The binder covers a surface built from a helix, a strand and neighbouring loops of a fungal NodB homology domain-containing protein. Leucine, isoleucine and phenylalanine side chains lie there among histidines and acidic residues.

Target sequence: MAGTGTCTTCRPESCETCWETCGICPQPSDVKACPTPNNIGLTFDDGPGEHTPELLDILAAHNIKATFCVIGVLLQQPSHALTLKRIHDEGHTLCSHTWSHQHLMSLTNEEIVSELKTTEDLIVKITGVRPRYVRPPFGEVDDRVRAVMEAMDYKVLMWNL

The starting design is a minibinder of 70 residues: RSSIAALARRVRLPLPRGDRPYDVALLVFPDDDGDTFTVYLIYQDADDGSIVEIRKATMDEAALRRLLRQ

In silico complex, binder last:
């Protein structure tokens, strides 16, 4: 049973491994990042989308920072690109969710590289920074896909909210 | 720092019209009165994680605990 860990609170100073105290039990080879000491590991995979600005308003109102794992193809729309810039400027963490949200284990290594590189380049064009994290679509990753991601200097971020 | 969300959790809630459940992210904030909580229900598509709806509710602790057991 995947994701069997439990979590009521993930405090930055007590997140010794930055894993599953918030409800997911990753494999030992997976690395979950604690982006900042006061981040509770809140992550959203939608975006940016139609409702992302409303979510950003809620987070700002409560002084909460989160990680946004963004789908590259969505950034071709100017309104979504502006939302990505807002995510960055408001102090949230950026994470790649690939270009087109495919099942990565069904792709060749070259196709995985293309999914990641195309997304990375557009994020850099919009925000000026390269994301350091990737979250696989559907939470699906095996040792081959991890190796490609790690060779491209990404850390794999599994679902923890 | 002490004012960050008291709880961020995921639950799975079937919608009456949906043919698949949604993953719902809950952001829970204690209200000033000490008796109720403001809860944001962020409905996400289970396959791609996109936010399809955000709802806001006020509930007491008993209702919140029932929701969290989902």
């Amino acid at each position: 049973m995947a994701g069997t860990g439990t979590c009521t609170t993930c405090r930055p100073e007590s997140c010794e491994t930055c894993w599953e105290t918030c409800g997911i039990c990753p494999q030992p080879s997976d690395v979950k990042a604690c982006p900042t000491p006061n981040n509770i590991g809140l992550t959203f995979d939608d975006g940016p989308g139609e409702h992302t600005p409303e979510l950003l308003d809620i987070l700002a109102a409560h002084n909460i920072k989160a990680t946004f794992c963004v789908i590259g193809v969505l950034l071709q729309q100017p309104s979504h690109a502006l939302t990505l810039k807002r995510i960055h400027d408001e102090g949230h963490t950026l994470c790649s969710h690939t270009w087109s949200h495919q099942h990565l284990m069904s792709l060749t290594n070259e196709e995985i590289v293309s999914e990641l590189k195309t997304t990375e380049d557009l994020i850099v064009k919009i925000t000026g920074v390269r994301p350091r994290y990737v979250r696989p679509p559907f939470g699906e990753v095996d040792d081959r896909v991890r190796a490609v991601m790690e060779a491209m200097d990404y850390k794999v971020l599994m679902w923890n909210l | 720092r002490s004012s960050i969300a008291a709880l961020a959790r995921r639950v799975r809630l079937p919608l009456p019209r949906g043919d698949r459940p949604y993953d719902v992210a809950l952001l829970v904030f204690p209200d000033d009165d000490g008796d109720t909580f403001t809860v944001y229900l962020i409905y996400q598509d289970a396959d791609d994680g996109s936010i399809v709806e955000i709802r806001k509710a006020t509930m007491d602790e008993a209702a919140l605990r029932r929701l969290l057991r989902q």

Every structure and every effect on binding here is a computational prediction, not an experimental measurement.

At the outset, binder Y40, I51 and I54 lie along the target helix that carries H51, E54, L55, I58 and H62. Binder F29 meets target H62 and I64, while binder L27 and I42 rest against target L42 and F44, respectively. Hydrogen bonds join binder R10 to the backbone of target T43, and the backbone of binder V52 to target H51.

Each candidate carries substitutions in the binder, and its computed binding is compared with that of the parent, the best design so far.

## Candidate 1

Q: What does S to P at position 2, in the binder's opening loop, do?

A: The rank is essentially unchanged, so the parent stays. Proline restricts the backbone and the binder shifts on the target, but neither residue makes a lasting contact.

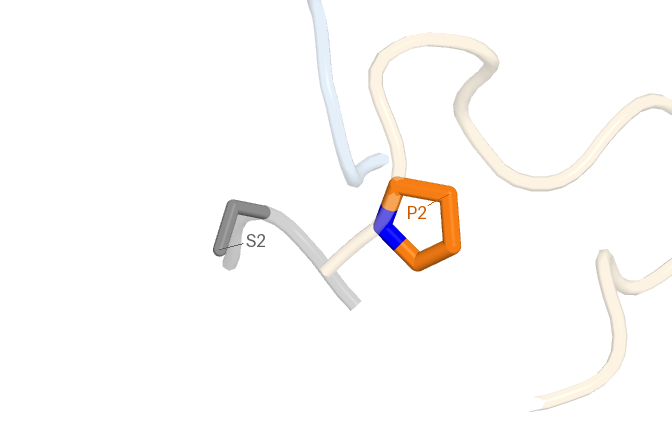
S to P at position 2, with the old side chain in gray overlaid on the new in orange; target residues, otherwise blue, are too distant to appear. Here and below, any dashes link polar atoms that lie close in one sampled model; some don't hold up in repeat predictions, and the text doesn't count them.

## Candidate 2

Q: How does R to F at position 1, the tip of that loop, fare?

A: Predicted affinity holds about level, and the substitution is dropped. A positive charge gives way to an aromatic ring and the pose moves, yet the ring finds no steady partner, just as arginine finds none.

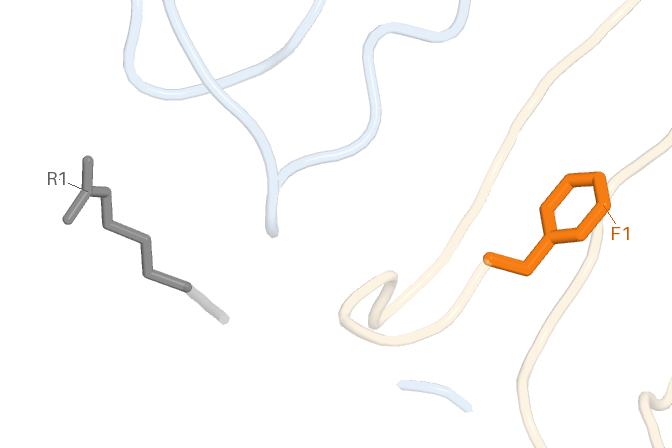
R to F at position 1, overlaid in the new pose, with no target residue near enough to draw.

## Candidate 3

Q: And a larger ring, R to W at position 1?

A: This ranks alongside the parent and is not kept. Tryptophan offers a broad surface to bury, but even with the binder repositioned it engages the target no more consistently than arginine.

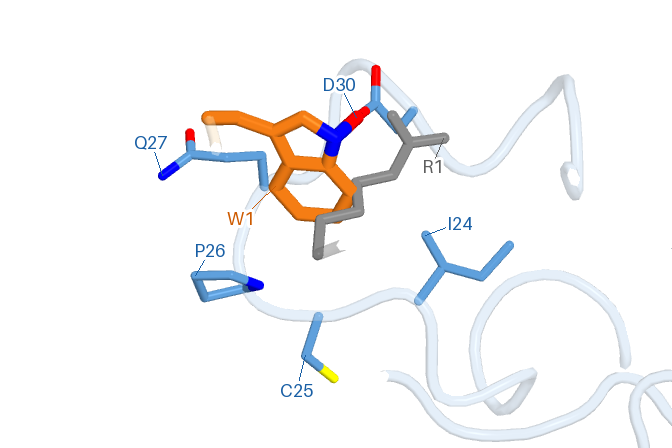
R to W at position 1, with target I24, C25, P26, Q27 and D30.

## Candidate 4

Q: What follows from Y to K at position 40, in the third strand?

A: Predicted affinity falls sharply, and tyrosine stays. In the parent its ring lies against target I58 and H62. With lysine, the binder cannot be placed reliably, so there are no new contacts to read. A flexible, charged side chain is probably a poor replacement for a ring on this partly nonpolar patch.

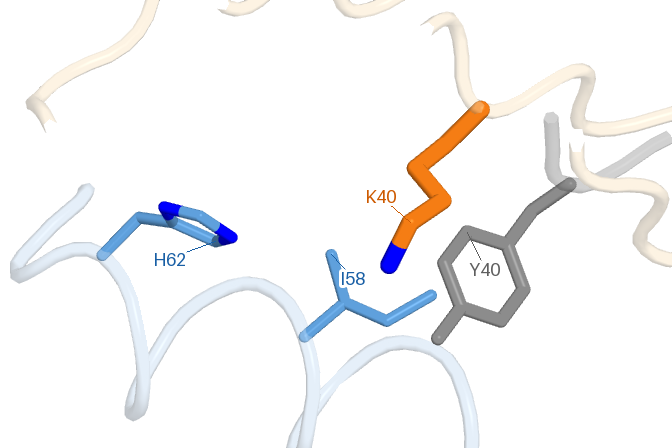
Y to K at position 40, with target I58 and H62.

## Candidate 5

Q: Back in the opening loop, does R to M at position 1 matter?

A: Hardly: the rank is about the same, and the parent stands. The pose changes, but methionine, like arginine, has no stable hold on the target. Charged, aromatic and flexible nonpolar side chains seem interchangeable here.

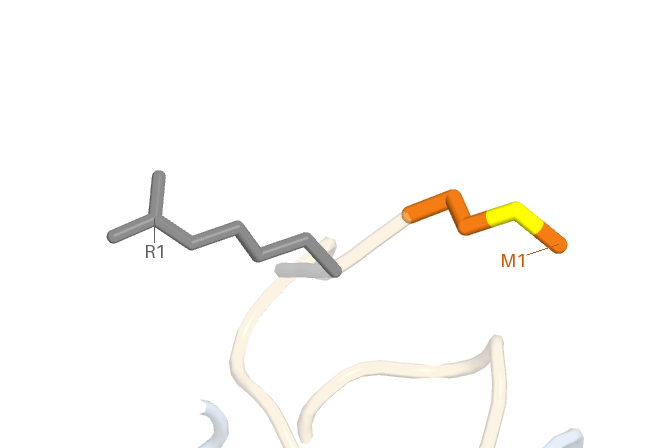
R to M at position 1, overlaid in the new pose, with no target residue in range.

## Candidate 6

Q: What comes of combining R to G at position 1, L to F at position 7 in the first strand, and V to L at position 52 in the fourth?

A: Predicted binding is much as before, and none is retained. Position 1 stays free of steady contacts, while binder F7 grazes target W19, where leucine has no regular partner. Position 52 keeps its hydrogen bond to target H51, which uses the backbone and so need not depend on the side chain. The shifted pose also brings binder D48 near target D46, two negative charges, so small gains and losses may cancel.

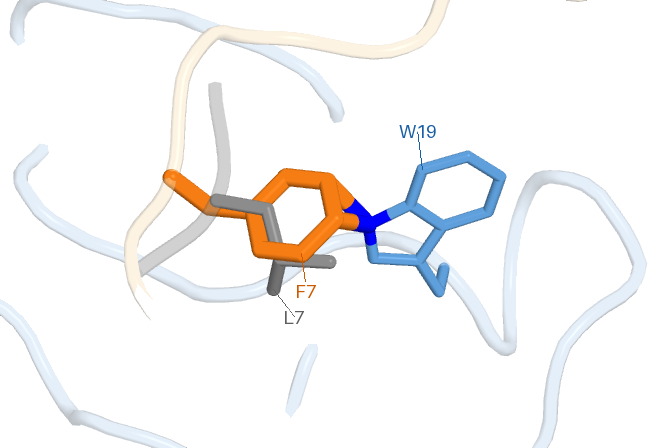
L to F at position 7, with target W19.

## Candidate 7

Q: What about a charge in the first strand, L to K at position 7?

A: The candidate ranks level with the parent, which remains. Unlike leucine, lysine brushes target W19, and as the binder moves its A8 settles against target L161. Position 7 appears peripheral enough to accept either a ring or a charge.

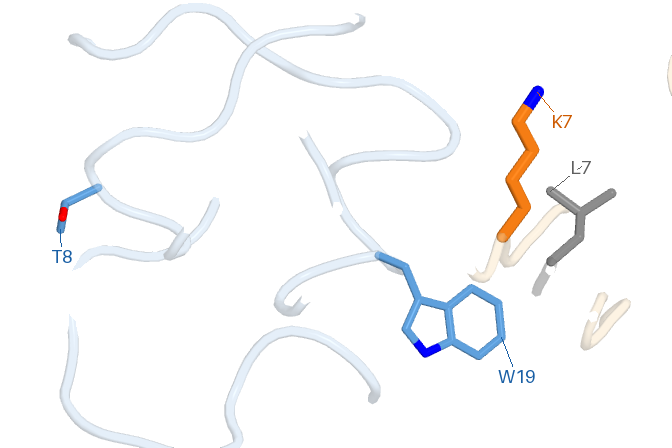
L to K at position 7, with target T8 and W19.

## Candidate 8

Q: What happens when a loop charge is reversed, R to D at position 17?

A: The substitution is predicted to strengthen binding, and this candidate becomes the parent. The pose shifts, but neither residue touches the target steadily, so contacts do not explain the gain. Longer-range electrostatics or a change in loop shape are only possibilities.

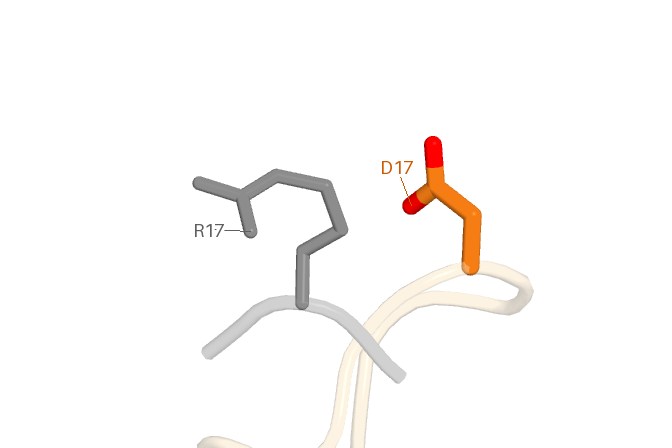
R to D at position 17, overlaid in the new pose, with no target residue close enough to show.

## Candidate 9

Q: How does adding a hydroxyl to the first strand, A to S at position 8, turn out?

A: Predicted affinity scarcely moves, and alanine stays. Alanine lightly touches target L42; serine, in an altered pose, skims both L42 and L161. Those leucine side chains offer a hydroxyl no hydrogen bond, which may be why it adds nothing.

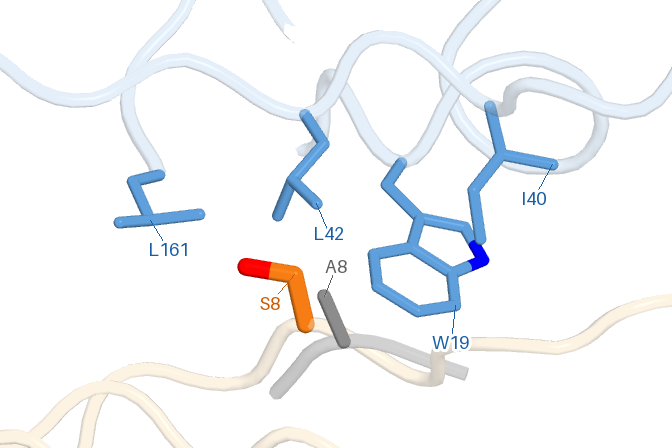
A to S at position 8, with target W19, I40, L42 and L161.

## Candidate 10

Q: What is the joint effect of I to P at position 4 in the opening loop, A to V at position 6 in the first strand, and Y to V at position 40 in the third?

A: The candidate ranks lower and is set aside. Position 4 loses its packing against target V31, and position 6 its faint touch on target I40. Binder V40 still meets target I58 but lacks tyrosine's packing and hydrogen bond with H62. In the shifted pose, binder R10 gains contact with target L161. Losing the ring is a plausible cause, given candidate 4, but the three effects cannot be separated.

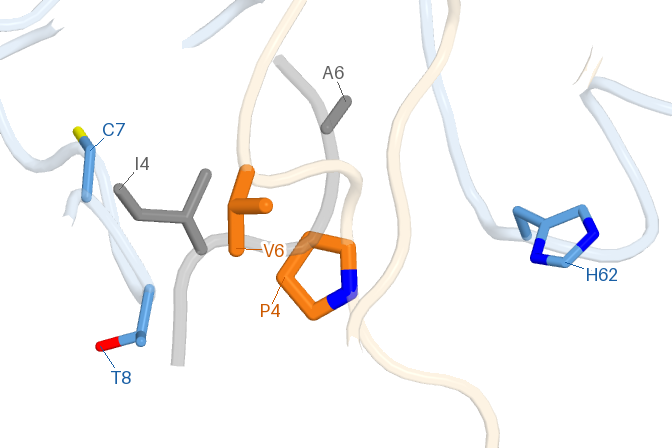
A to V at position 6 and I to P at position 4, with target C7, T8 and H62.

## Candidate 11

Q: Does A to V at position 5, in the opening loop, change the ranking?

A: Not appreciably, so the parent is kept. Although the binder shifts, both residues rest on target I64, and valine's extra carbons reach no new partner.

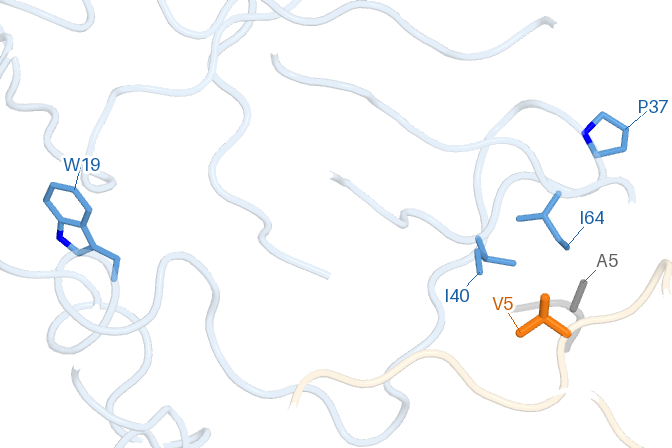
A to V at position 5, with target W19, P37, I40 and I64.

## Candidate 12

Q: Where does I to Q at position 51, in the loop before the fourth strand, lead?

A: It is predicted to weaken binding greatly, and isoleucine is retained. Binder I51 nestles against target H51 and L55, whereas glutamine only grazes H51 as the pose changes. The likely lesson is that this end of the target helix needs nonpolar bulk that a polar amide cannot supply.

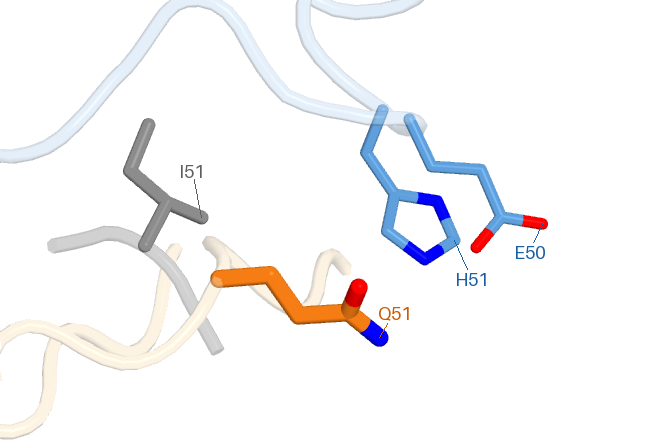
I to Q at position 51, with target E50 and H51.

## Candidate 13

Q: What does S to P at position 2 do in a parent that carries D17?

A: Predicted affinity rises, and proline is carried forward. Neither residue at this loop position holds the target, but the binder shifts and its R10 now packs against target L161 and hydrogen bonds to that residue's backbone. The benefit may therefore be indirect. Since the same substitution is neutral in candidate 1, its effect seems to depend on the surrounding sequence.

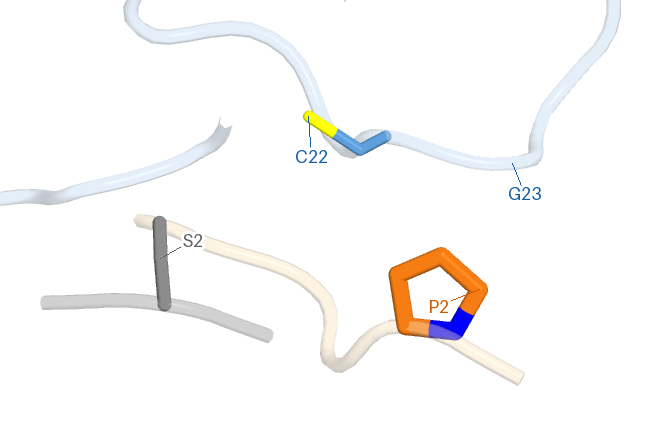
S to P at position 2, with target C22 and G23.

## Candidate 14

Q: How do A to L at position 5 and S to G at position 50, both in loops, fare with Q to E at position 44 in the third strand?

A: Together they rank higher, and all three enter the parent. In the preceding parent, A5 has no steady contact; in the new pose, L5 packs against target A33 and I64. Position 44 trades a light touch on target D45 for one on F44, and binder G50 skims target D45 as well as the D46 that serine brushes. Leucine reaching further than alanine or valine is an appealing explanation, though no candidate tests it alone.

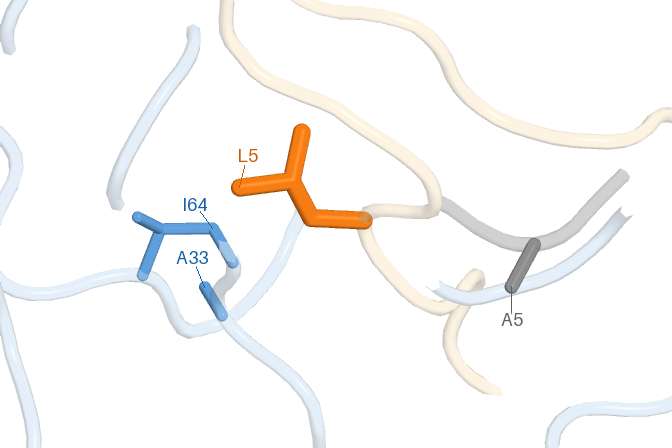
A to L at position 5, with target A33 and I64.

## Candidate 15

Q: What results from E to P at position 61, in the binder's helix?

A: Predicted affinity falls, so glutamate stays. Neither residue has a lasting target contact, and the altered pose even brings binder S3 against target H62. The contacts leave the loss unexplained, but proline lacks the backbone NH used in helical hydrogen bonds and may disturb the binder's own structure.

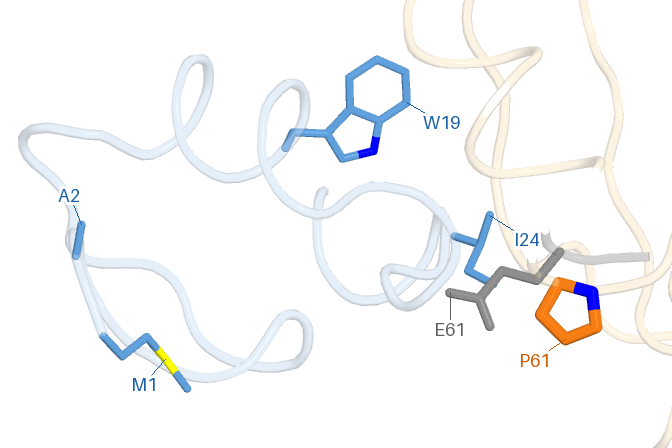
E to P at position 61, with target M1, A2, W19 and I24.

## Candidate 16

Q: What does a larger side chain do in the second strand, with A to V at position 25?

A: The candidate ranks lower and is discarded. Alanine only just reaches target F44, while valine presses against it and the binder moves. More contact need not mean a better fit: the branched side chain may crowd a space suited to a methyl group.

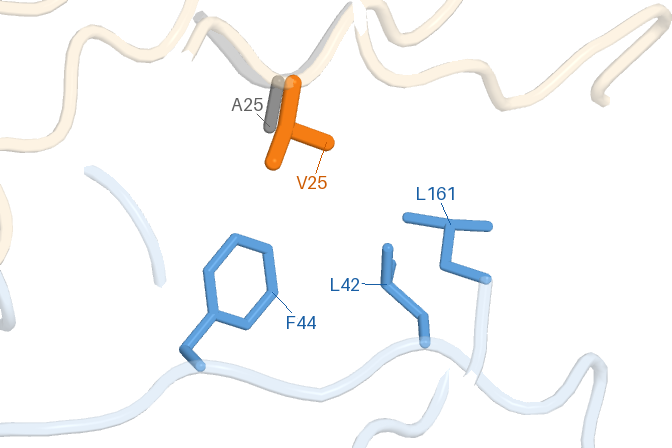
A to V at position 25, with target L42, F44 and L161.

## Candidate 17

Q: How does I to F at position 54, in the fourth strand, compare?

A: Predicted affinity drops steeply, and the parent keeps isoleucine. Both side chains lie against target E54, L55 and I58, so the partners alone do not account for the difference. The pose does shift, suggesting that a large, flat ring fits this helix face less well than isoleucine.

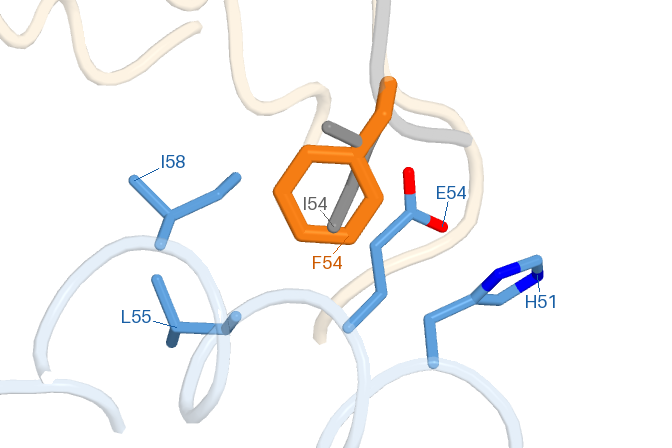
I to F at position 54, with target H51, E54, L55 and I58.

## Candidate 18

Q: What happens with P to Q at position 30 in the second strand, G to S at position 34 in a loop, and V to T at position 52 in the fourth strand?

A: The combination ranks far lower and is not adopted. Positions 30 and 34 have no steady target contact before or after, and position 52 keeps its backbone hydrogen bond to target H51 despite a shifted pose. Contacts thus offer no explanation. Proline and glycine may help shape the binder's turn, but no single substitution can be blamed.

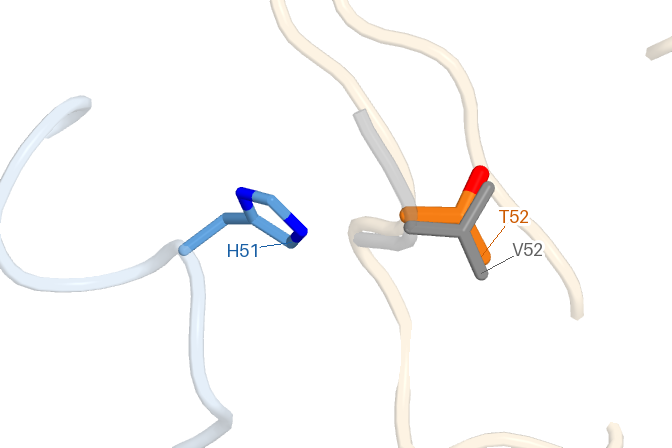
V to T at position 52, with target H51.

## The resulting design

Candidate 14 is the best overall: RPSILALARRVRLPLPDGDRPYDVALLVFPDDDGDTFTVYLIYEDADDGGIVEIRKATMDEAALRRLLRQ

It ranks far above the start and has a confidently predicted interface. It carries S to P at position 2, A to L at position 5, R to D at position 17, Q to E at position 44 and S to G at position 50.

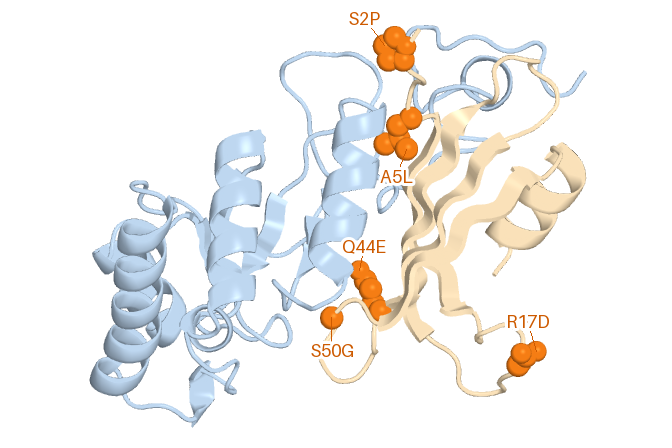
The final complex, with the target pale blue, the binder pale orange and side chains that differ from the start as orange spheres.

## What this target wants

The predictions favor closely fitted, largely nonpolar side chains along the target helix: isoleucine at binder positions 51 and 54, and tyrosine at 40, which covers target I58 and hydrogen bonds to H62. Binder L27, F29 and I42 extend the modelled packing, although no candidate varies them.

Near the binder's N-terminus, the favored design places L5 on target A33 and I64. Binder A6 and A8 form backbone hydrogen bonds with target C22 and V31, binder R9 makes a salt bridge with target D30, and binder S3 and R10 hydrogen bond to target H62 and T43. Binder D17, and P2 alongside it, appear to help indirectly, while positions 1 and 7 tolerate varied chemistry.

The predictions argue against lysine at binder position 40, glutamine at 51, phenylalanine at 54 and proline at 61, and they favor keeping position 25 small beside target F44.